A phenylalanine on one helix of this DUF5615 domain-containing protein, from Acidimicrobiaceae, sits amid the surface covered by the starting antibody Fv. Every structure and binding outcome here is a computer prediction, not a measurement.

Target sequence: MKLLLDENLSRRMLGILEPYFPESSHVSFVGLEGAKDTEIWSFAGESNFVIVTRDSDFSELAALHGPPPKVIVLQISNCRWRDMASPIIKKHSNHSGPSTT

Starting Fv: VH: EVQLQESGPSLVKPSQTLSLTCSVTGDSVTRNLWSWIRKFPGNKLEYMGYINFLGRTAYHPSLKSRISITRDTSKNQYYLQLNSVTTEDTATYYCARGYGYYWGQGTSVTVSS VL: DIVLTQSPATLSVTPGDSVSLSCRASQSVEIALHWYQQKSHESPRLLIKYATNLNSGIPSRFSGSGSGTDFTLSINSVETEDFGMYFCQQFYTKISTFGGGTKLEIK

This is the structural model for those sequences.
């Protein structure tokens, strides 16, 4: 599972997230800074990213078109970037329990 | 596994156009960001520019008037074109995925009369 | 342009020594910094991603630290295959820049 951070999330989150989710990136590091949500959606689907965002626009795209890509919406406001990374790591650890590979 | 391979002439005359090809295997040029980087004599690296999955490009400001990066998605290749070369363009040229996750082996280009 | 200044330019060490290489940015690049090794006649090899993250397949004697403007690559107990050039790269801006490099050579 690799993550694509939306432009409203701190790039610094990759320092914490990337070891848990190898090849994760940020829209600014793939030339998507300022791109439309539909363009980010298409890229993530083609490249097997899970979109991480703070707004509902990608959830609406997921509801309209269905996955892929999957979307993680962070509903934690007024947080520092470090505090936003922990819930993502915890959810991954809880879901990876049955897999040994 | 992602592999990149540069190809093109090793010798180009001043004022001519340098044209290089990067052939990509193990990934698609329609994904990610694809870079051209060069290394001058004396171990100085210069980031030249990129083409991303949307076909959008960004170029080093000093090269903007004479550089073009394009792609052919059917061949899974992307290209560097550098116009009006001088001896100062003598370098080893690398293609790379992203800003440098994977590098090609490099191709040496000499600009000389 | 964001200027990356690497120091020292040359570092002469005996195998088994531990060393630190410095990269300083002219303005903050946050964590958008990679470290590379380049040996003679080879392509650059990505060592450290995002200032601190060890790339897959890189020996654990390599580590990266820092953020913002001051970055360090550390090699604990240098081995003979570690001699060569080391570069830092910022990609905080669309057009990336590289440091001038540090040559690690045998004493």
């Amino acid at each position: 599972m690799k993550l694509l951070l939306d432009e409203n999330l701190s790039r610094r989150m990759l320092g914490i997230l990337e070891p848990y989710f190898p090849e994760s990136s940020h829209v600014s590091f793939v030339g998507l800074e300022g791109a439309k949500d539909t363009e980010i959606w298409s890229f993530a689907g083609e490249s097997n990213f899970v979109i991480v965002t703070r707004d509902s626009d990608f959830s609406e795209l997921a509801a309209l078109h269905g996955p892929p890509p999957k979307v993680i919406v962070l509903q934690i406001s007024n947080c520092r970037w470090r505090d936003m990374a922990s819930p993502i790591i915890k959810k991954h650890s809880n879901h990876s329990g049955p897999s040994t590979t | 596994e992602v592999q990149l391979q540069e190809s093109g002439p090793s010798l180009v005359k001043p004022s001519q156009t340098l044209s290089l090809t990067c052939s990509v295997t193990g990934d698609s040029v329609t994904r990610n960001l694809w870079s051209w980087i060069r290394k001058f004599p004396g171990n100085k690296l210069e980031y030249m520019g990129y083409i991303n999955f949307l076909g959008r490009t960004a170029y080093h400001p000093s090269l903007k008037s004479r550089i073009s990066i394009t792609r052919d998605t059917s061949k899974n290749q992307y290209y560097l074109q550098l116009n009006s070369v001088t001896t100062e363009d003598t370098a080893t040229y690398y293609c790379a995925r992203g800003y440098g996750y994977y590098w090609g082996q490099g191709t040496s280009v000499t600009v000389s009369s | 342009d964001i200027v990356l200044t690497q120091s020292p330019a040359t570092l002469s060490v005996t195998p088994g020594d531990s060393v630190s290489l410095s990269c300083r940015a002219s303005q903050s690049v946050e964590i958008a910094l990679h470290w590379y090794q380049q040996k003679s006649h080879e392509s650059p090899r990505l060592l450290i991603k995002y200032a601190t993250n060890l790339n897959s397949g890189i020996p654990s004697r390599f580590s990266g630290s820092g953020s913002g403007t001051d970055f360090t690559l550390s090699i604990n107990s240098v081995e003979t295959e570690d001699f060569g050039m080391y570069f830092c790269q910022q990609f905080y801006t669309k057009i990336s820049t590289f440091g001038g490099g540090t040559k690690l050579e045998i004493k």

That phenylalanine is F29. Target residues carry no prefix, while H: and L: mark the binder's heavy and light chains, each numbered sequentially. Each mutant is made from, and compared with, the best design so far, the incumbent.

With L:E30->D and L:I31->Y in CDR-L1, the binder likely ranks below the starting design. The shorter acid trades its salt bridge with R11 for one with R12, while the tyrosine gives up isoleucine's packing on R11, keeps R12 and reaches W81. A new backbone hydrogen bond from L:Y92 to R11 apparently does not compensate.

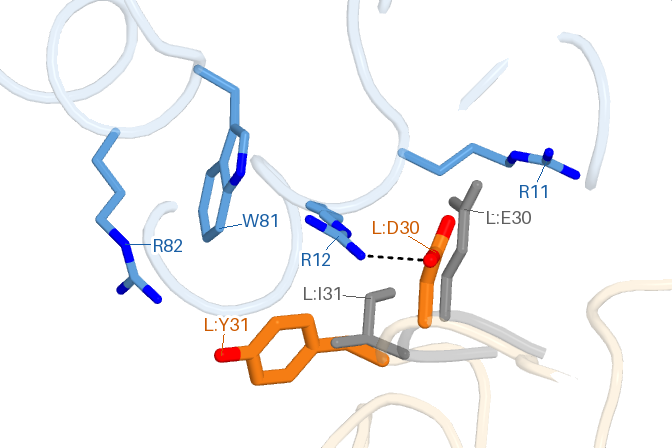
L:I31->Y and L:E30->D near R11, R12 and W81, with old side chains gray, new ones orange and target residues blue. Here and below, any dashes link polar atoms that lie close in one sampled model; the text follows the consensus of the predictions, so the two can differ.

The predicted outcome of H:R31->H and H:N32->Y in CDR-H1 is improved engagement of the target. Histidine packs against E46, where arginine hydrogen-bonded to the backbone. The asparagine only grazed F43 and S47, whereas tyrosine reaches far enough to hydrogen-bond to K2 and pack on F49, plausibly filling unused space. Both mutations are carried forward.

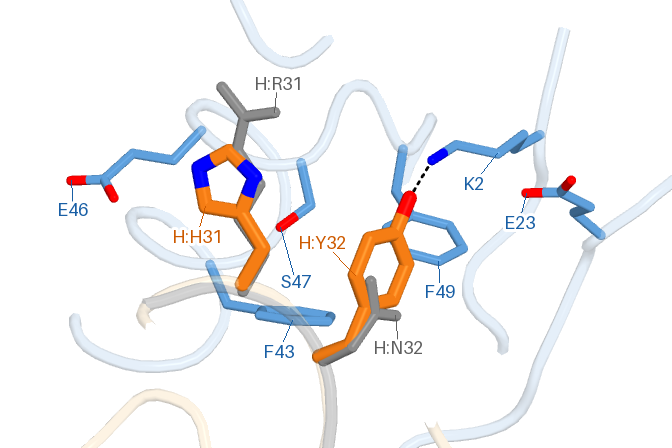
H:R31->H and H:N32->Y with K2, E46 and F49.

For H:Y32->F, H:F53->Y and L:Y50->H, the prediction is a large setback. Without its hydroxyl, H:F32 loses K2, although H:Y53 in CDR-H2 adds hydrogen bonds to S42 and E46. In CDR-L2, histidine only brushes L14, E18 and F29, where tyrosine packed, and the bond to the S24 backbone disappears. H:R97 also loses its E23 salt bridge and lies near the like-charged K2. I suspect the smaller ring at L:50, but nothing isolates it.

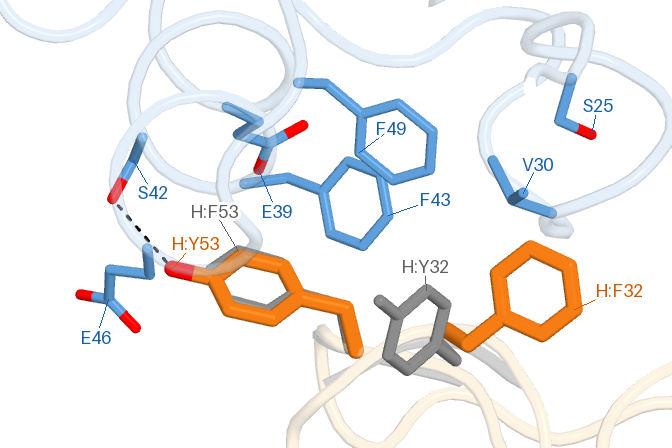
H:F53->Y and H:Y32->F with V30, S42, E46 and F49.

Placed in the incumbent, H:H31->S, H:G98->N and H:Y99->D shift predicted binding favorably. Serine packs on S47 as well as E46, and neighboring H:Y32 gains packing and backbone hydrogen bonds at S47. The CDR-H3 changes look unhelpful: asparagine merely skims F29, and aspartate abandons tyrosine's F29 packing to sit near the acidic E23. H:N52 also loses its bond to G31. Closer seating of CDR-H1 may outweigh this, though the contacts explain the gain poorly. All three are kept.

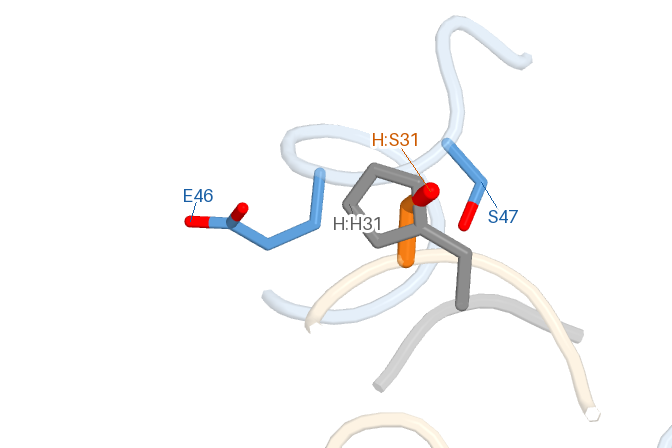
H:H31->S beside E46 and S47.

If H:R56->H and L:S56->H are applied, binding is expected to stay about flat. Neither histidine makes steady contact, so CDR-H2 loses its salt bridge with E39 and CDR-L2 its glancing touch on T100. That bridge seems dispensable, as solvent-exposed ion pairs often are. The incumbent stays.

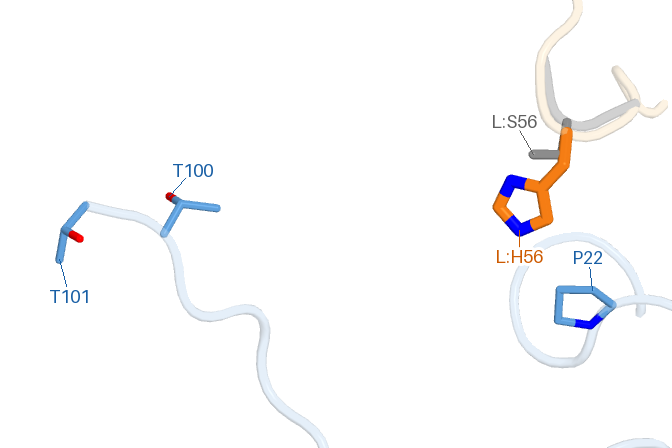
L:S56->H near P22, T100 and T101.

The combination H:Y32->N, H:N98->L and H:Y101->E greatly weakens modelled binding. Asparagine loses the ring's contacts with K2, S47 and F49, and leucine only skims F29, as its predecessor did. In CDR-H3, H:Y101 hydrogen-bonded to E18 and packed on E23; glutamate does neither, and those acids may well repel it.

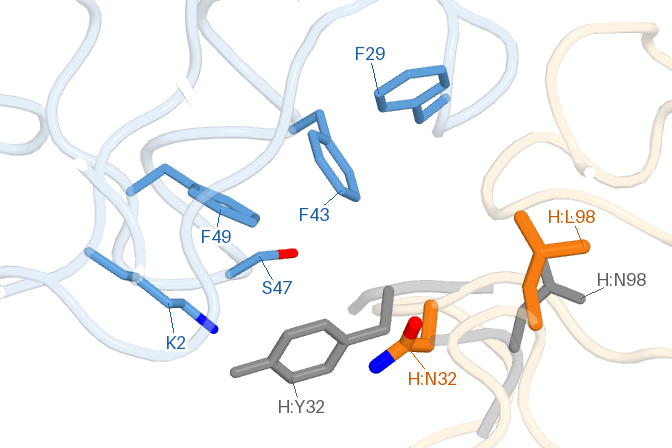
H:Y32->N and H:N98->L with K2, F29, S47 and F49.

With H:Y32->S, H:R56->Y and L:K49->L, the binder likely falls below the incumbent. Serine only grazes F43 and S47, tyrosine forfeits the E39 bridge, and the framework leucine cannot replace lysine's salt bridge and packing with E18. Since losing the E39 bridge was tolerated earlier, suspicion falls on the other two mutations.

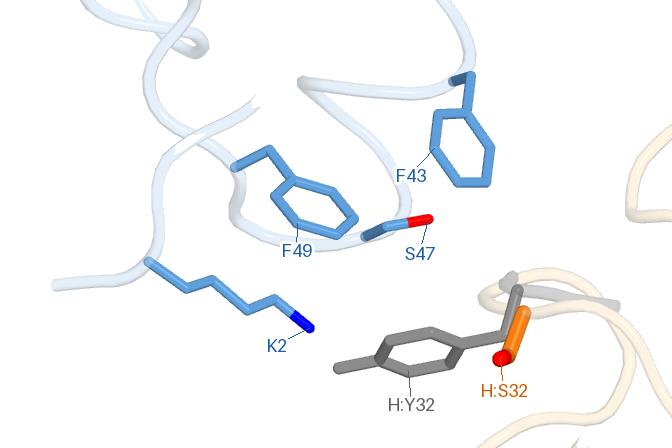
H:Y32->S with K2, F43, S47 and F49.

The computed outcome of H:Y32->N with H:G55->A is essentially no change. Asparagine retains only a backbone hydrogen bond to S47, and the CDR-H2 alanine, like glycine, makes no steady contact. The ring at H:32 therefore looks replaceable, suggesting that the earlier large loss with this asparagine owed more to CDR-H3. Neither mutation is kept.

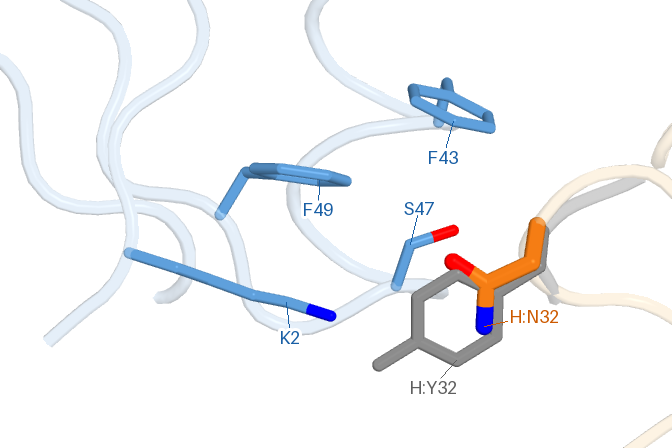
H:Y32->N with K2, F43, S47 and F49.

For H:F53->H and H:A58->V in CDR-H2, the prediction is an improvement. Histidine gives up L32 but still packs on S42 and F43, adding a hydrogen bond to the F43 backbone that phenylalanine's ring cannot make. Valine, like alanine, stays off the target, so any contribution is probably indirect. Elsewhere L:K94 gains packing on G31, while H:Y32 loosens at S47 and now lies against V30, F43 and F49. This mutant becomes the incumbent.

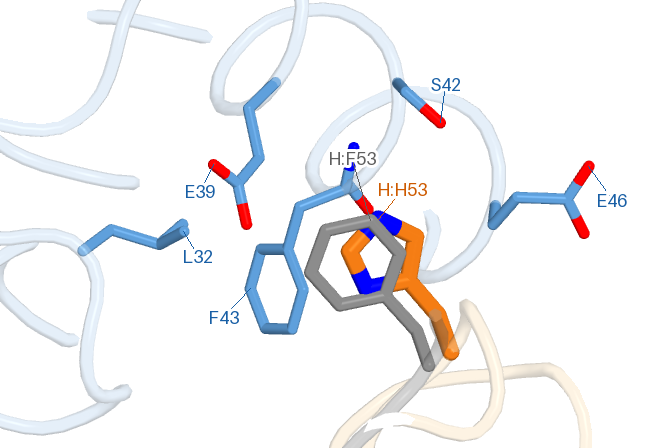
H:F53->H with L32, S42 and F43.

Introducing H:Y32->H and L:I31->L leaves predicted binding about where it was. Histidine exchanges tyrosine's hydrophobic packing for a hydrogen bond to K2 and packing on S47, while leucine keeps R12 but loses L14. H:H53 gains a bond to the E39 backbone as L:N53 loses one to G15. The trades seem to cancel, and the incumbent stands.

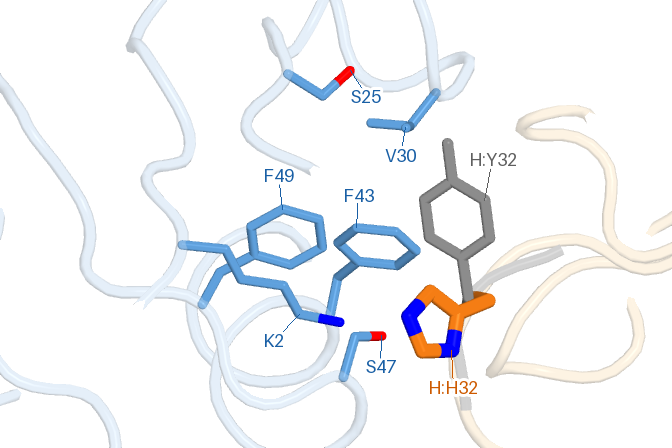
H:Y32->H with K2, V30, S47 and F49.

If H:Y101->F and L:N53->Y are applied, binding is expected to go down. Phenylalanine still packs on E23 but has no hydroxyl for E18. The CDR-L2 asparagine hydrogen-bonded to E18 and the G15 backbone and packed on P19, whereas the bulkier tyrosine just rests on G15. L:Y50 also slips off E18, so stripping that glutamate of partners is a plausible cause.

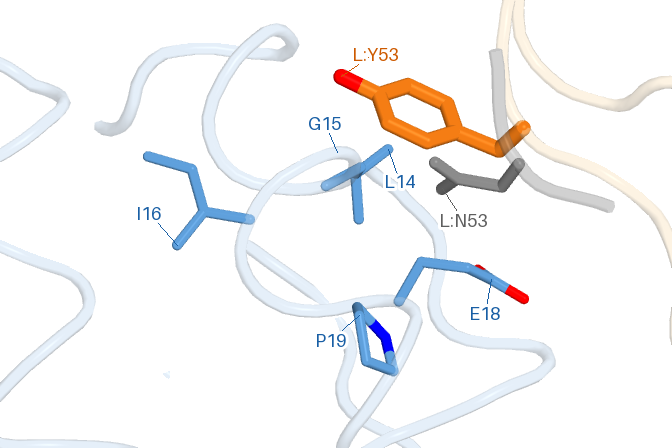
L:N53->Y with G15, E18 and P19.

The pair H:S31->Y and L:Y92->D leaves modelled binding much as it is. The new tyrosine keeps S47 and hydrogen-bonds to K2. In CDR-L3, aspartate forms a salt bridge with R11, which the old ring only brushed. These exposed polar contacts may barely repay the water they displace, and neither mutation is retained.

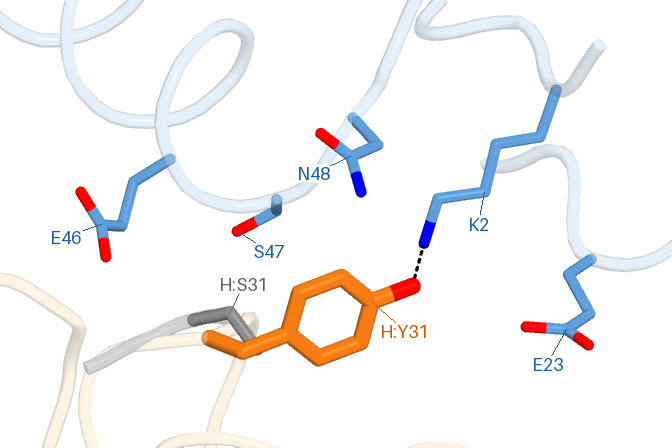
H:S31->Y with K2, E46 and S47.

With H:S31->Q, H:R97->L and L:N53->F, the binder likely ranks far below the incumbent. No reliable bound arrangement emerges, so the new contacts are unknown. The serine packed on S47, the CDR-H3 arginine paired with E23, and the asparagine bonded to G15 and E18. Leucine and phenylalanine cannot supply those polar interactions, which may explain the drop.

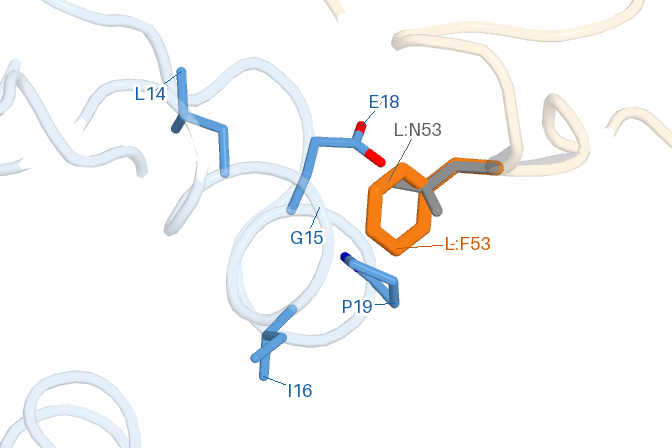
L:N53->F, laid onto the incumbent's pose, with G15, E18 and P19.

The predicted outcome of H:Y32->P and H:Y101->S is a loss of engagement. Proline keeps only F43 and, lacking an amide hydrogen, loses the backbone bond to S47. Serine appears too short to reach E18 or E23. H:S31 picks up E46, but H:H53 leaves S42 and L:K94 leaves G31. Either mutation could be responsible.

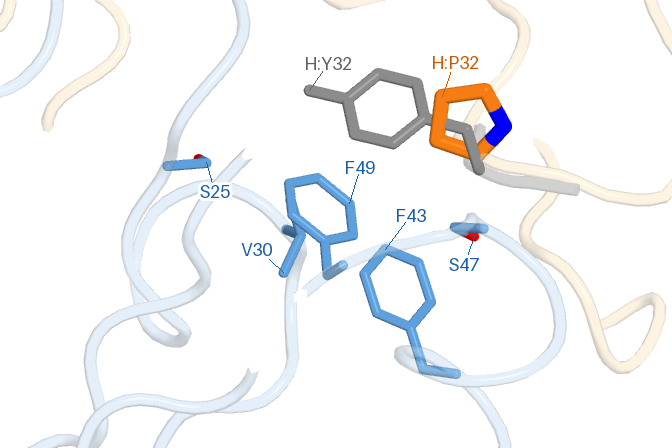
H:Y32->P with V30, F43, S47 and F49.

For L:E30->F and L:F91->W, the prediction is a large setback. Phenylalanine packs on R12 at the cost of the R11 salt bridge. In CDR-L3, tryptophan hardly meets F29, where the original ring packed, perhaps because it is too bulky to settle there.

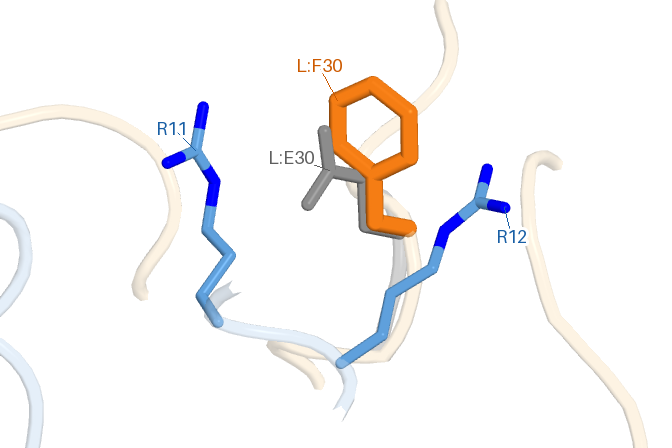
L:E30->F beside R11 and R12.

The best design overall carries H:R31->S, H:N32->Y, H:F53->H, H:G98->N, H:Y99->D and H:A58->V, with the light chain unchanged. It is predicted to bind far better than the start, with a confidently modelled interface.

Final Fv: VH: EVQLQESGPSLVKPSQTLSLTCSVTGDSVTSYLWSWIRKFPGNKLEYMGYINHLGRTVYHPSLKSRISITRDTSKNQYYLQLNSVTTEDTATYYCARNDGYYWGQGTSVTVSS VL: DIVLTQSPATLSVTPGDSVSLSCRASQSVEIALHWYQQKSHESPRLLIKYATNLNSGIPSRFSGSGSGTDFTLSINSVETEDFGMYFCQQFYTKISTFGGGTKLEIK

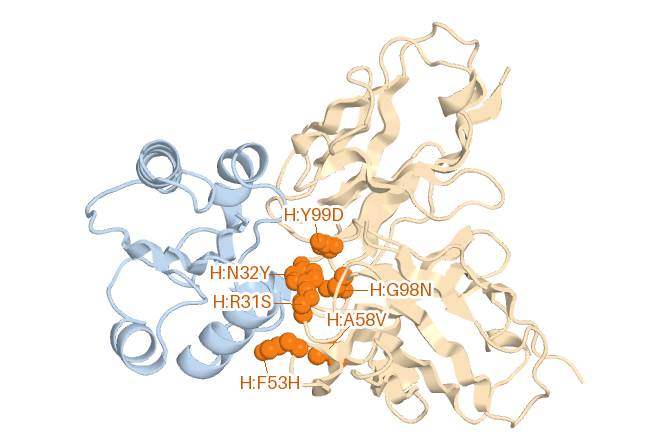
The whole final complex, with the target pale blue, the binder pale orange and side chains that differ from the start as orange spheres.

Allowing that no mutation was tested alone, the predictions favor aromatic packing on F29 from L:Y50 and L:F91, ringed by matched polar partners. E18 takes a cation at L:49, a compact amide at L:53 and a tyrosine hydroxyl at H:101. E23 pairs with arginine at H:97, and R11 with glutamate at L:30. Around S42, F43 and S47, they favor histidine at H:53, serine at H:31 and tyrosine at H:32, although H:31 tolerates tyrosine and H:32 tolerates histidine or asparagine. The E39 salt bridge looks optional. What they disfavor is removing the partners of E18, E23 or R11, resizing the rings against F29 at L:50 and L:91, or putting a bulky aromatic at L:53.